Side-chain swaps in a minibinder against precorrin-2 C(20)-methyltransferase

A loop methionine offers a flexible, nonpolar foothold in an arginine-rich site on bacterial precorrin-2 C(20)-methyltransferase, the target of the 79-residue helical minibinder examined here. All structures, and every judgment that a swap strengthens, weakens or preserves binding, are computed rather than measured.

Target sequence: MKLGRFYGIGVGPGDPELLTIKALNRLRSVDVICYPACRPGAGSYALRIVQGLVGERAELKGLLFPMEREMERLVPIWKESVAAIYGDLSAGREVAFITEGDPFFYSTFVYLYDLMRQLHPEVAIEVIPGISSVMAASVRAGVPLAMADERMAVLPATYEDDYLEEALDRFDTVVFIKVSSVLPKLIALLERMKLIDRAVMVERCGSAEERLVYDLSTLRETRLNYLSLVIVRKGECR

Starting binder sequence: MIILTKKEFDAIRDALLSKLEKVYKEEGYKSDAFKYDSPFYDASSWYEVEVGEGEPFLLEDLEYLYKLYLEPYEKKVNS

The predicted pose of the binder on its target:
Amino acid sequence: MKLGRFYGIGVGPGDPELLTIKALNRLRSVDVICYPACRPGAGSYALRIVQGLVGERAELKGLLFPMEREMERLVPIWKESVAAIYGDLSAGREVAFITEGDPFFYSTFVYLYDLMRQLHPEVAIEVIPGISSVMAASVRAGVPLAMADERMAVLPATYEDDYLEEALDRFDTVVFIKVSSVLPKLIALLERMKLIDRAVMVERCGSAEERLVYDLSTLRETRLNYLSLVIVRKGECR
Amino acid sequence: MIILTKKEFDAIRDALLSKLEKVYKEEGYKSDAFKYDSPFYDASSWYEVEVGEGEPFLLEDLEYLYKLYLEPYEKKVNS
Repeated sequence: MKLGRFYGIGVGPGDPELLTIKALNRLRSVDVICYPACRPGAGSYALRIVQGLVGERAELKGLLFPMEREMERLVPIWKESVAAIYGDLSAGREVAFITEGDPFFYSTFVYLYDLMRQLHPEVAIEVIPGISSVMAASVRAGVPLAMADERMAVLPATYEDDYLEEALDRFDTVVFIKVSSVLPKLIALLERMKLIDRAVMVERCGSAEERLVYDLSTLRETRLNYLSLVIVRKGECR
Repeated sequence: MIILTKKEFDAIRDALLSKLEKVYKEEGYKSDAFKYDSPFYDASSWYEVEVGEGEPFLLEDLEYLYKLYLEPYEKKVNS
């Protein structure tokens, strides 16, 4: 039997209207749509973005989505996901795996992609880009990421202060992701570097719960949603 | 099936994180970064995103995440 094709599809940051036409067309044609879930049958942020647009044709499969950092534990979990997907592909079914944002930008889909290629190199894989939360947040906040010869960096805020400070010193724009766990640290650093007034926080960009905060000092005692980022732009173009 | 309010979910998650933080302090780790810079915090925060659009928080789901993501200490002790 001829193998089905495997698609990795970015579905954008939250707003269904930020889904690409290519992603939508593929999601409407595949036989199986896999999505990350904490357990089978659980809801999924990525699925909710597309669910009103894809009809009832495809089978929906929740796959365990490991957030594990240790590769020793990560590989067995991803092998189970690969085996499930390959089972459908072996039956000649077309399979998509959807992920929030873009599949190659801070997405654990890369581990699934790499492992599928290692274990089943005969599988044809197409990866369809999506609009990352970084790009969407820039637009929503009214803060250009980079112009002309400007340099930008994107990095997790969980790095040591020296790395964060180096990025803030060397780049015209720094976008911090994973800020929810270290927000007080980041605010203190920005205050020390006199950049707090150049920062904007964007929470749950593209969703109904989206929040923009231009005065980060109001967030010192606040827990942010996991889908939060901070854009720091040092210069005005004047 | 035990349904949690958001306050109850946060409190139980924080209690589990504090248990892990105590273990990490005994092993020489710095306290505040490890509490909120852990696989369990990341996974439970993503779970909150996934179910937070009108679905109830379930104790069983938090226990499932604990088994998958917080047990590196318990697995190391048992291996």

That methionine, target Met67, initially meets binder Ala43 and Tyr69. The binder's second helix supplies most of the interface, with Trp46 lying against target Tyr226 and Leu227. From the first and third helices, binder Asp14 and Asp61 pair with target Arg223 and Arg39, respectively. This design is the current lead as the trials begin.

The variant with Ser38→Tyr and Glu50→Asn, both in the second helix, should bind less tightly than the current lead. Binder Ser38 only grazes target Arg69, whereas Glu50 rests on target Ser44 and Tyr45 and hydrogen-bonds to the latter's backbone. A shorter asparagine may not reach, but the variant cannot be placed reliably and either swap could be responsible.

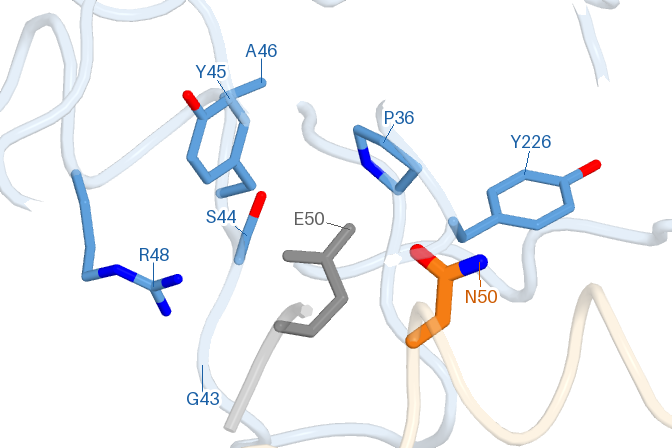
Glu50→Asn overlaid on the earlier pose, with the old side chain gray, the new one orange and target residues, including Ser44, Tyr45 and Arg48, blue. Here and below, any dashes link polar atoms that lie close in one sampled model; the discussion ignores those that don't recur across predictions.

Modeling suggests that Asp14→Trp with Tyr36→Phe loosens binding. Tryptophan cannot reproduce the salt bridge to target Arg223, and phenylalanine removes a hydroxyl from the ring beside target Ser181. Without a dependable pose, neither loss can be singled out.

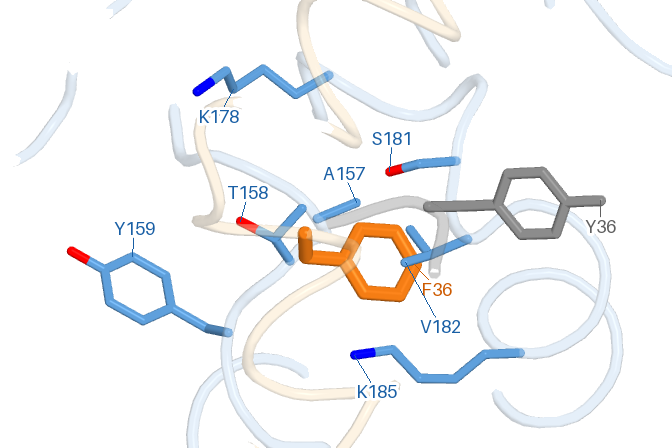
Tyr36→Phe overlaid on the earlier pose, near target Thr158 and Ser181.

The computed verdict on Asp42→Val with Tyr64→Phe is improved binding. Binder position 42 exchanges a salt bridge to target Arg69 and contact with target Tyr226 for packing against target Met67. In the third helix, Phe64 still touches target Arg39 and adds target Pro40 and Leu64. Greater nonpolar contact plausibly explains the joint gain, and both swaps are carried forward.

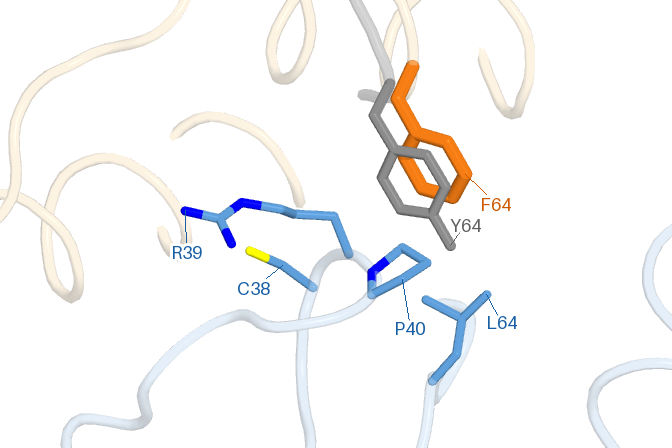
Tyr64→Phe beside target Arg39, Pro40 and Leu64.

For Ser38→Val, the prediction is greatly weakened binding relative to the current lead. The serine has no persistent partner and the variant no trustworthy pose, so contacts offer no explanation. Valine's branched side chain is generally a poor helix former, which may matter when no packing compensates.

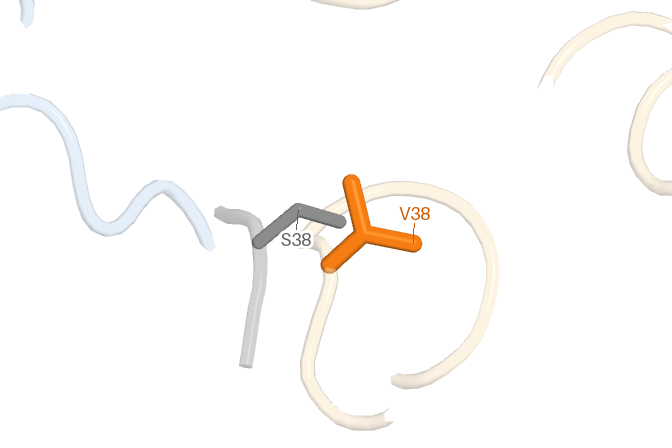
Ser38→Val, with no target residue close enough to draw.

Carrying Ala43→Glu, the binder is expected to bind worse. Alanine sits lightly against target Cys38 and Met67, while glutamate hydrogen-bonds to that methionine's backbone. Binder Glu53 also loses its salt bridge to target Arg204. The new bond may not repay the cost of placing a charge among nonpolar groups.

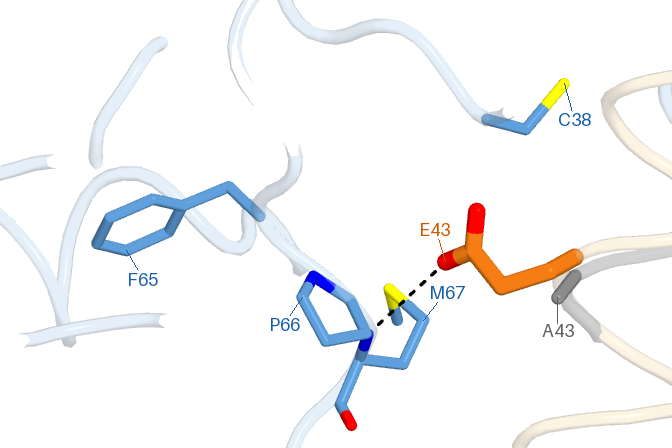
Ala43→Glu near target Cys38, Pro66 and Met67.

The variant with Glu27→Lys and Ser38→Val should bind less tightly. Neither original residue holds a lasting target contact, and the variant's placement is uncertain, leaving the effect of the first-helix charge reversal unexplained.

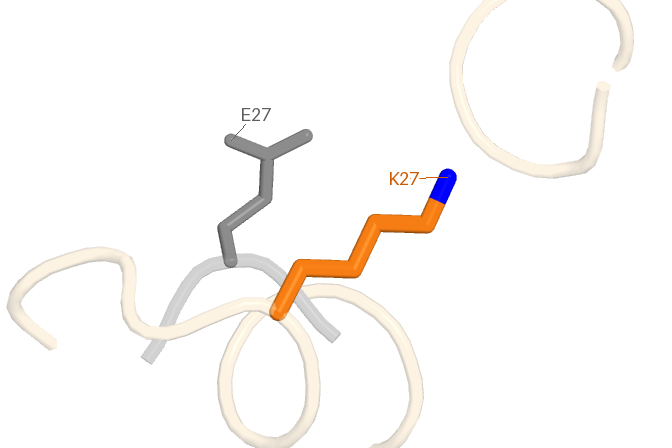
Glu27→Lys overlaid on the earlier pose, with no target residue in drawing range.

The modeled complex suggests that Asp37→Glu leaves binding essentially unchanged. From the second helix, either acid hydrogen-bonds to target Thr158 and pairs with target Lys178, so the extra methylene appears tolerated. The current lead keeps aspartate.

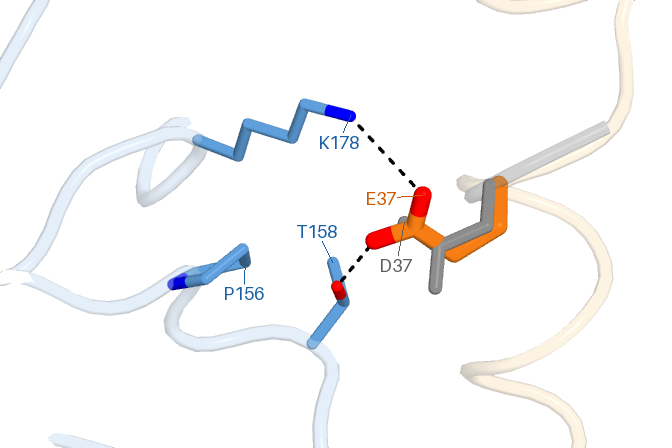
Asp37→Glu beside target Thr158 and Lys178.

The predicted verdict on Asp37→Tyr with Ser38→Val is sharply reduced binding. Tyrosine removes the charge that pairs with target Lys178, and valine alone is already costly in this background. No credible pose emerges to separate their effects.

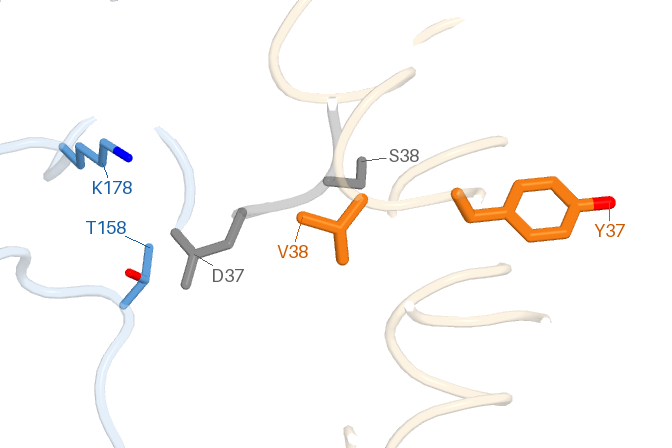
Asp37→Tyr and Ser38→Val overlaid on the earlier pose, near target Thr158 and Lys178.

For Tyr47→Gln, the computed call is much weaker binding. This second-helix ring lies against target Cys38 and Arg39. The variant cannot be positioned with confidence, but a flexible amide is probably a poor substitute for that broad aromatic surface.

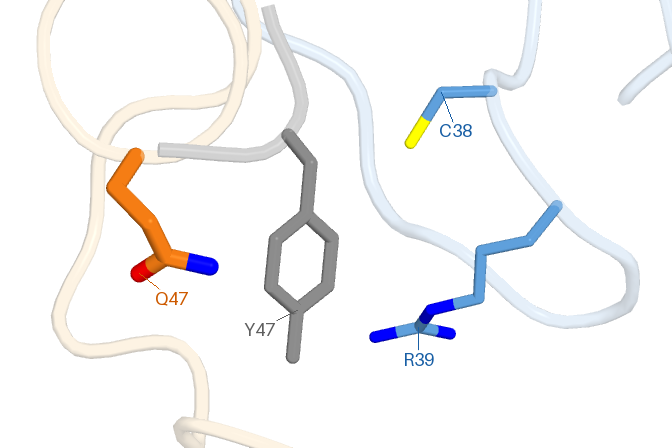
Tyr47→Gln overlaid on the earlier pose, beside target Cys38 and Arg39.

Carrying Asp37→Tyr and Val42→Asp, the binder is predicted to bind better than the current lead. The pose shifts, and binder position 37 leaves target Thr158 and Lys178 to hydrogen-bond with target Arg223. The restored Asp42 bonds to target Ser180 and touches target Tyr226. Binder Leu17 and Glu21 now engage target Arg223, the like-charged binder Arg13 is no longer close to it, and binder Tyr29 reaches target Lys185. The benefit seems to belong to this whole rearrangement, and both swaps are kept.

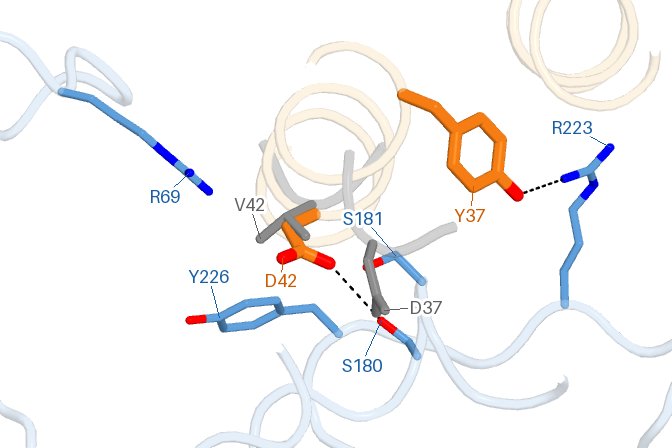
Val42→Asp and Asp37→Tyr, with the old binder overlaid on the new pose, near target Ser180, Arg223 and Tyr226.

The Leu65→Phe variant should bind less tightly. Leucine in the third helix contacts target Met67, whereas phenylalanine finds no stable partner, and the hydrogen bonds from binder Tyr37 and Asp42 disappear. The rigid ring apparently fits less well, despite being nonpolar too.

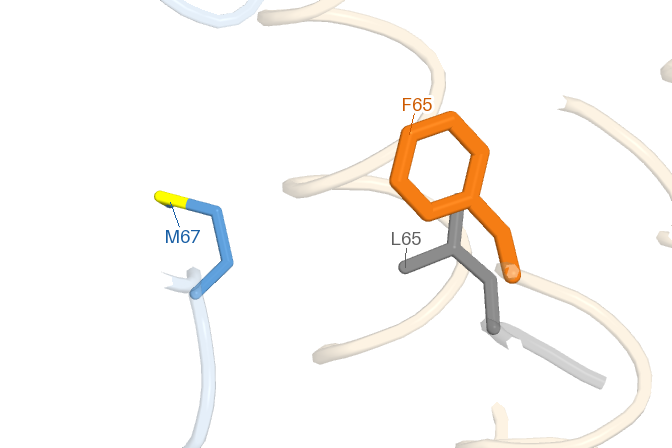
Leu65→Phe near target Met67.

Modeling suggests that Tyr41→Glu with Asp61→Asn greatly loosens binding. Binder Tyr41 nestles among target Ser180, Ser181 and Arg223 and bonds to the backbone of target Leu224, while binder Asp61 pairs with target Arg39. The swaps remove both a well-surrounded ring and a complementary charge, and with the pose unresolved their shares are unknown.

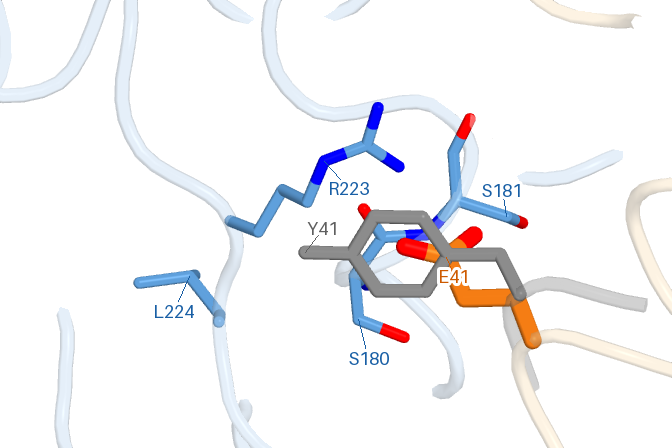
Tyr41→Glu near target Ser180, Ser181, Arg223 and Leu224.

The computed verdict on Tyr29→Ile with Lys30→Glu is reduced binding. In the loop after the first helix, isoleucine preserves contact with target Lys185, but glutamate puts a negative charge near target Glu160, which the lysine only brushes. Repulsion is a reasonable explanation, although losing the ring may contribute.

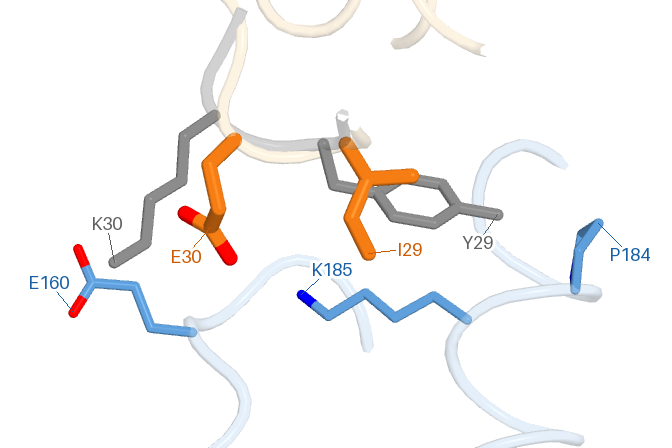
Tyr29→Ile and Lys30→Glu near target Glu160, Pro184 and Lys185.

For Tyr41→Glu with Tyr47→Met, the prediction is severely weakened binding. The second helix loses the rings facing target Ser181 and Cys38, and no reliable complex results. This agrees with earlier trials that remove either tyrosine, though none isolates Tyr41.

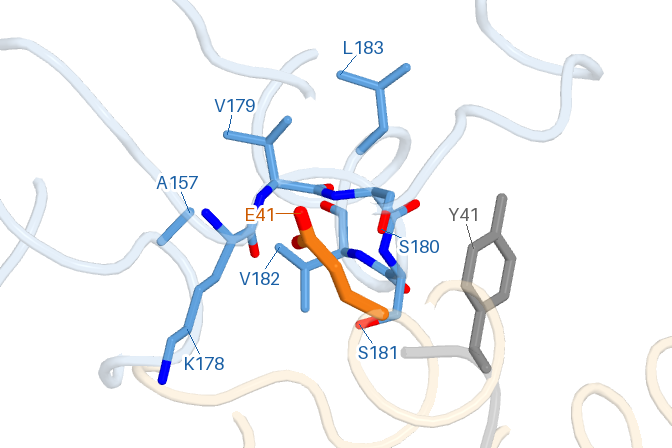
Tyr41→Glu overlaid on the earlier pose, near target Lys178, Ser180 and Ser181.

Carrying Ser38→Val and Lys75→Glu, the binder is expected to bind better. Since the pose shift, binder Ser38 hydrogen-bonds to target Ser181, and valine replaces that bond with packing against target Ser181 and Val182. Binder Phe34 gains contact with target Lys185, although Asp42 loses its bond to target Ser180. Having a surface to cover may explain why valine is now accommodated. Neither residue at binder position 75 contacts the target consistently, but the charge reversal could also help near this basic site. Both swaps join the current lead.

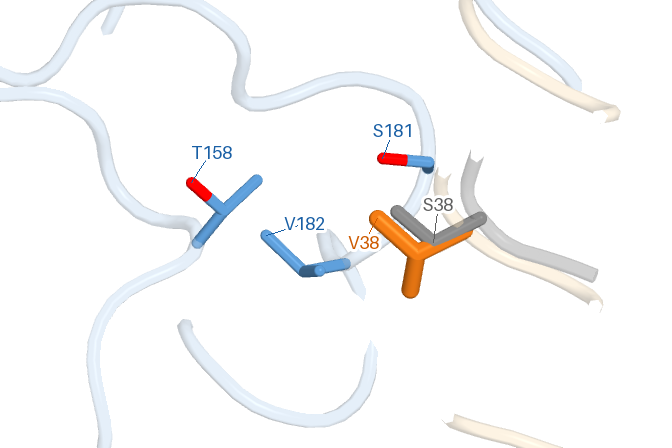
Ser38→Val beside target Thr158, Ser181 and Val182.

The Leu68→Val variant should bind more tightly than the current lead. This third-helix position moves its contact from target Glu68 to target Arg69. The shorter side chain may sit more comfortably against that loop, and the swap is retained.

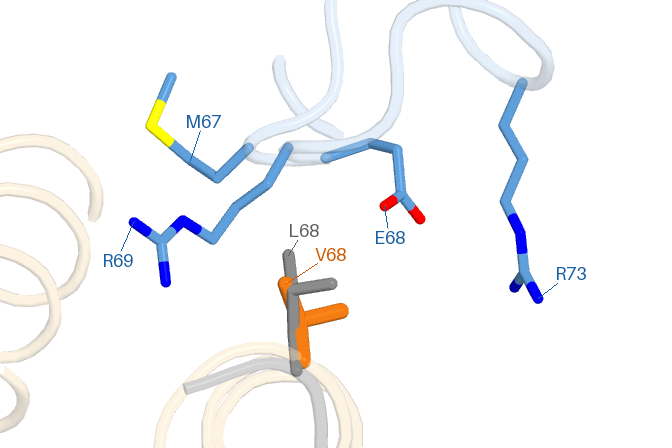
Leu68→Val near target Met67, Glu68 and Arg69.

The modeled complex suggests that Glu21→Asp with Leu65→Glu loosens binding substantially. Binder Asp21 preserves the salt bridge to target Arg223, but Glu65 gives up contact with target Met67. Packing by binder Phe34 and Val38 also diminishes. A charge replacing the methionine's nonpolar partner is the likelier cause, though the swaps are not separated.

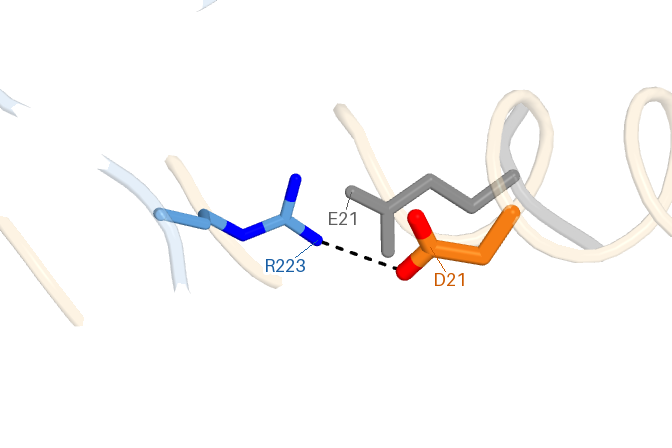
Glu21→Asp beside target Arg223.

The predicted verdict on Asp42→Ser with Leu58→Tyr is greatly reduced binding. Serine still touches target Tyr226 but lacks the aspartate's hydrogen bond to target Ser181, while either residue at loop position 58 contacts target Arg39. The pose shifts, breaking the salt bridges of binder Glu21 and Lys25. Although binder Asp10 now pairs with target Arg223, binder Lys6 and Arg13 bring positive charge close to it, so the new arrangement may be electrostatically poorer.

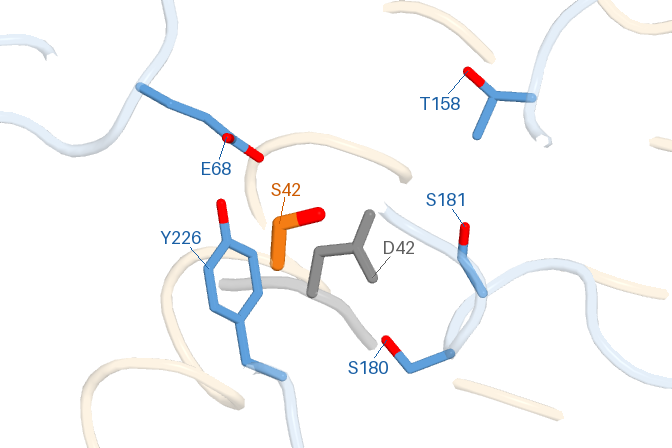
Asp42→Ser near target Ser180, Ser181 and Tyr226.

The best design overall carries Asp37→Tyr, Ser38→Val, Tyr64→Phe, Leu68→Val and Lys75→Glu. Its interface is modeled with confidence, and it is predicted to bind far better than the starting design.

Final binder sequence: MIILTKKEFDAIRDALLSKLEKVYKEEGYKSDAFKYYVPFYDASSWYEVEVGEGEPFLLEDLEFLYKVYLEPYEEKVNS

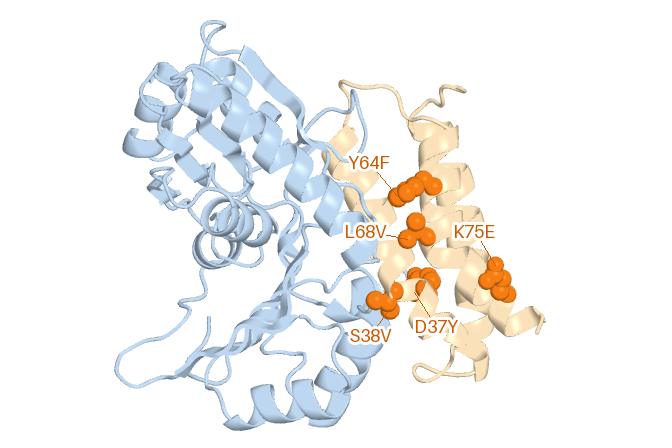
The whole final complex, with the target pale blue, the binder pale orange and side chains that differ from the start as orange spheres.

Against this target, the predictions favor an aromatic second helix, with Tyr41 beside target Ser180 and Ser181, Trp46 on target Met67, Tyr226 and Leu227, and Tyr47 on target Cys38. Of these, only Tyr47 is tested alone. Around target Met67 and its loop, they favor nonpolar side chains of suitable size, namely binder Ala43, Phe64, Leu65 and Val68. Binder Val38 is favored only in the shifted pose reached with Tyr37 and Asp42, where it meets target Val182.

Around this core, the preferred acids are binder Asp14 and Glu21 for target Arg223 and binder Asp61 for target Arg39, with Asp42 and Glu50 supplying hydrogen bonds. The predictions disfavor removing the interface rings of the second helix, placing acids at binder positions 43 or 65, enlarging Leu65, and setting like charges beside target Glu160 or Arg223.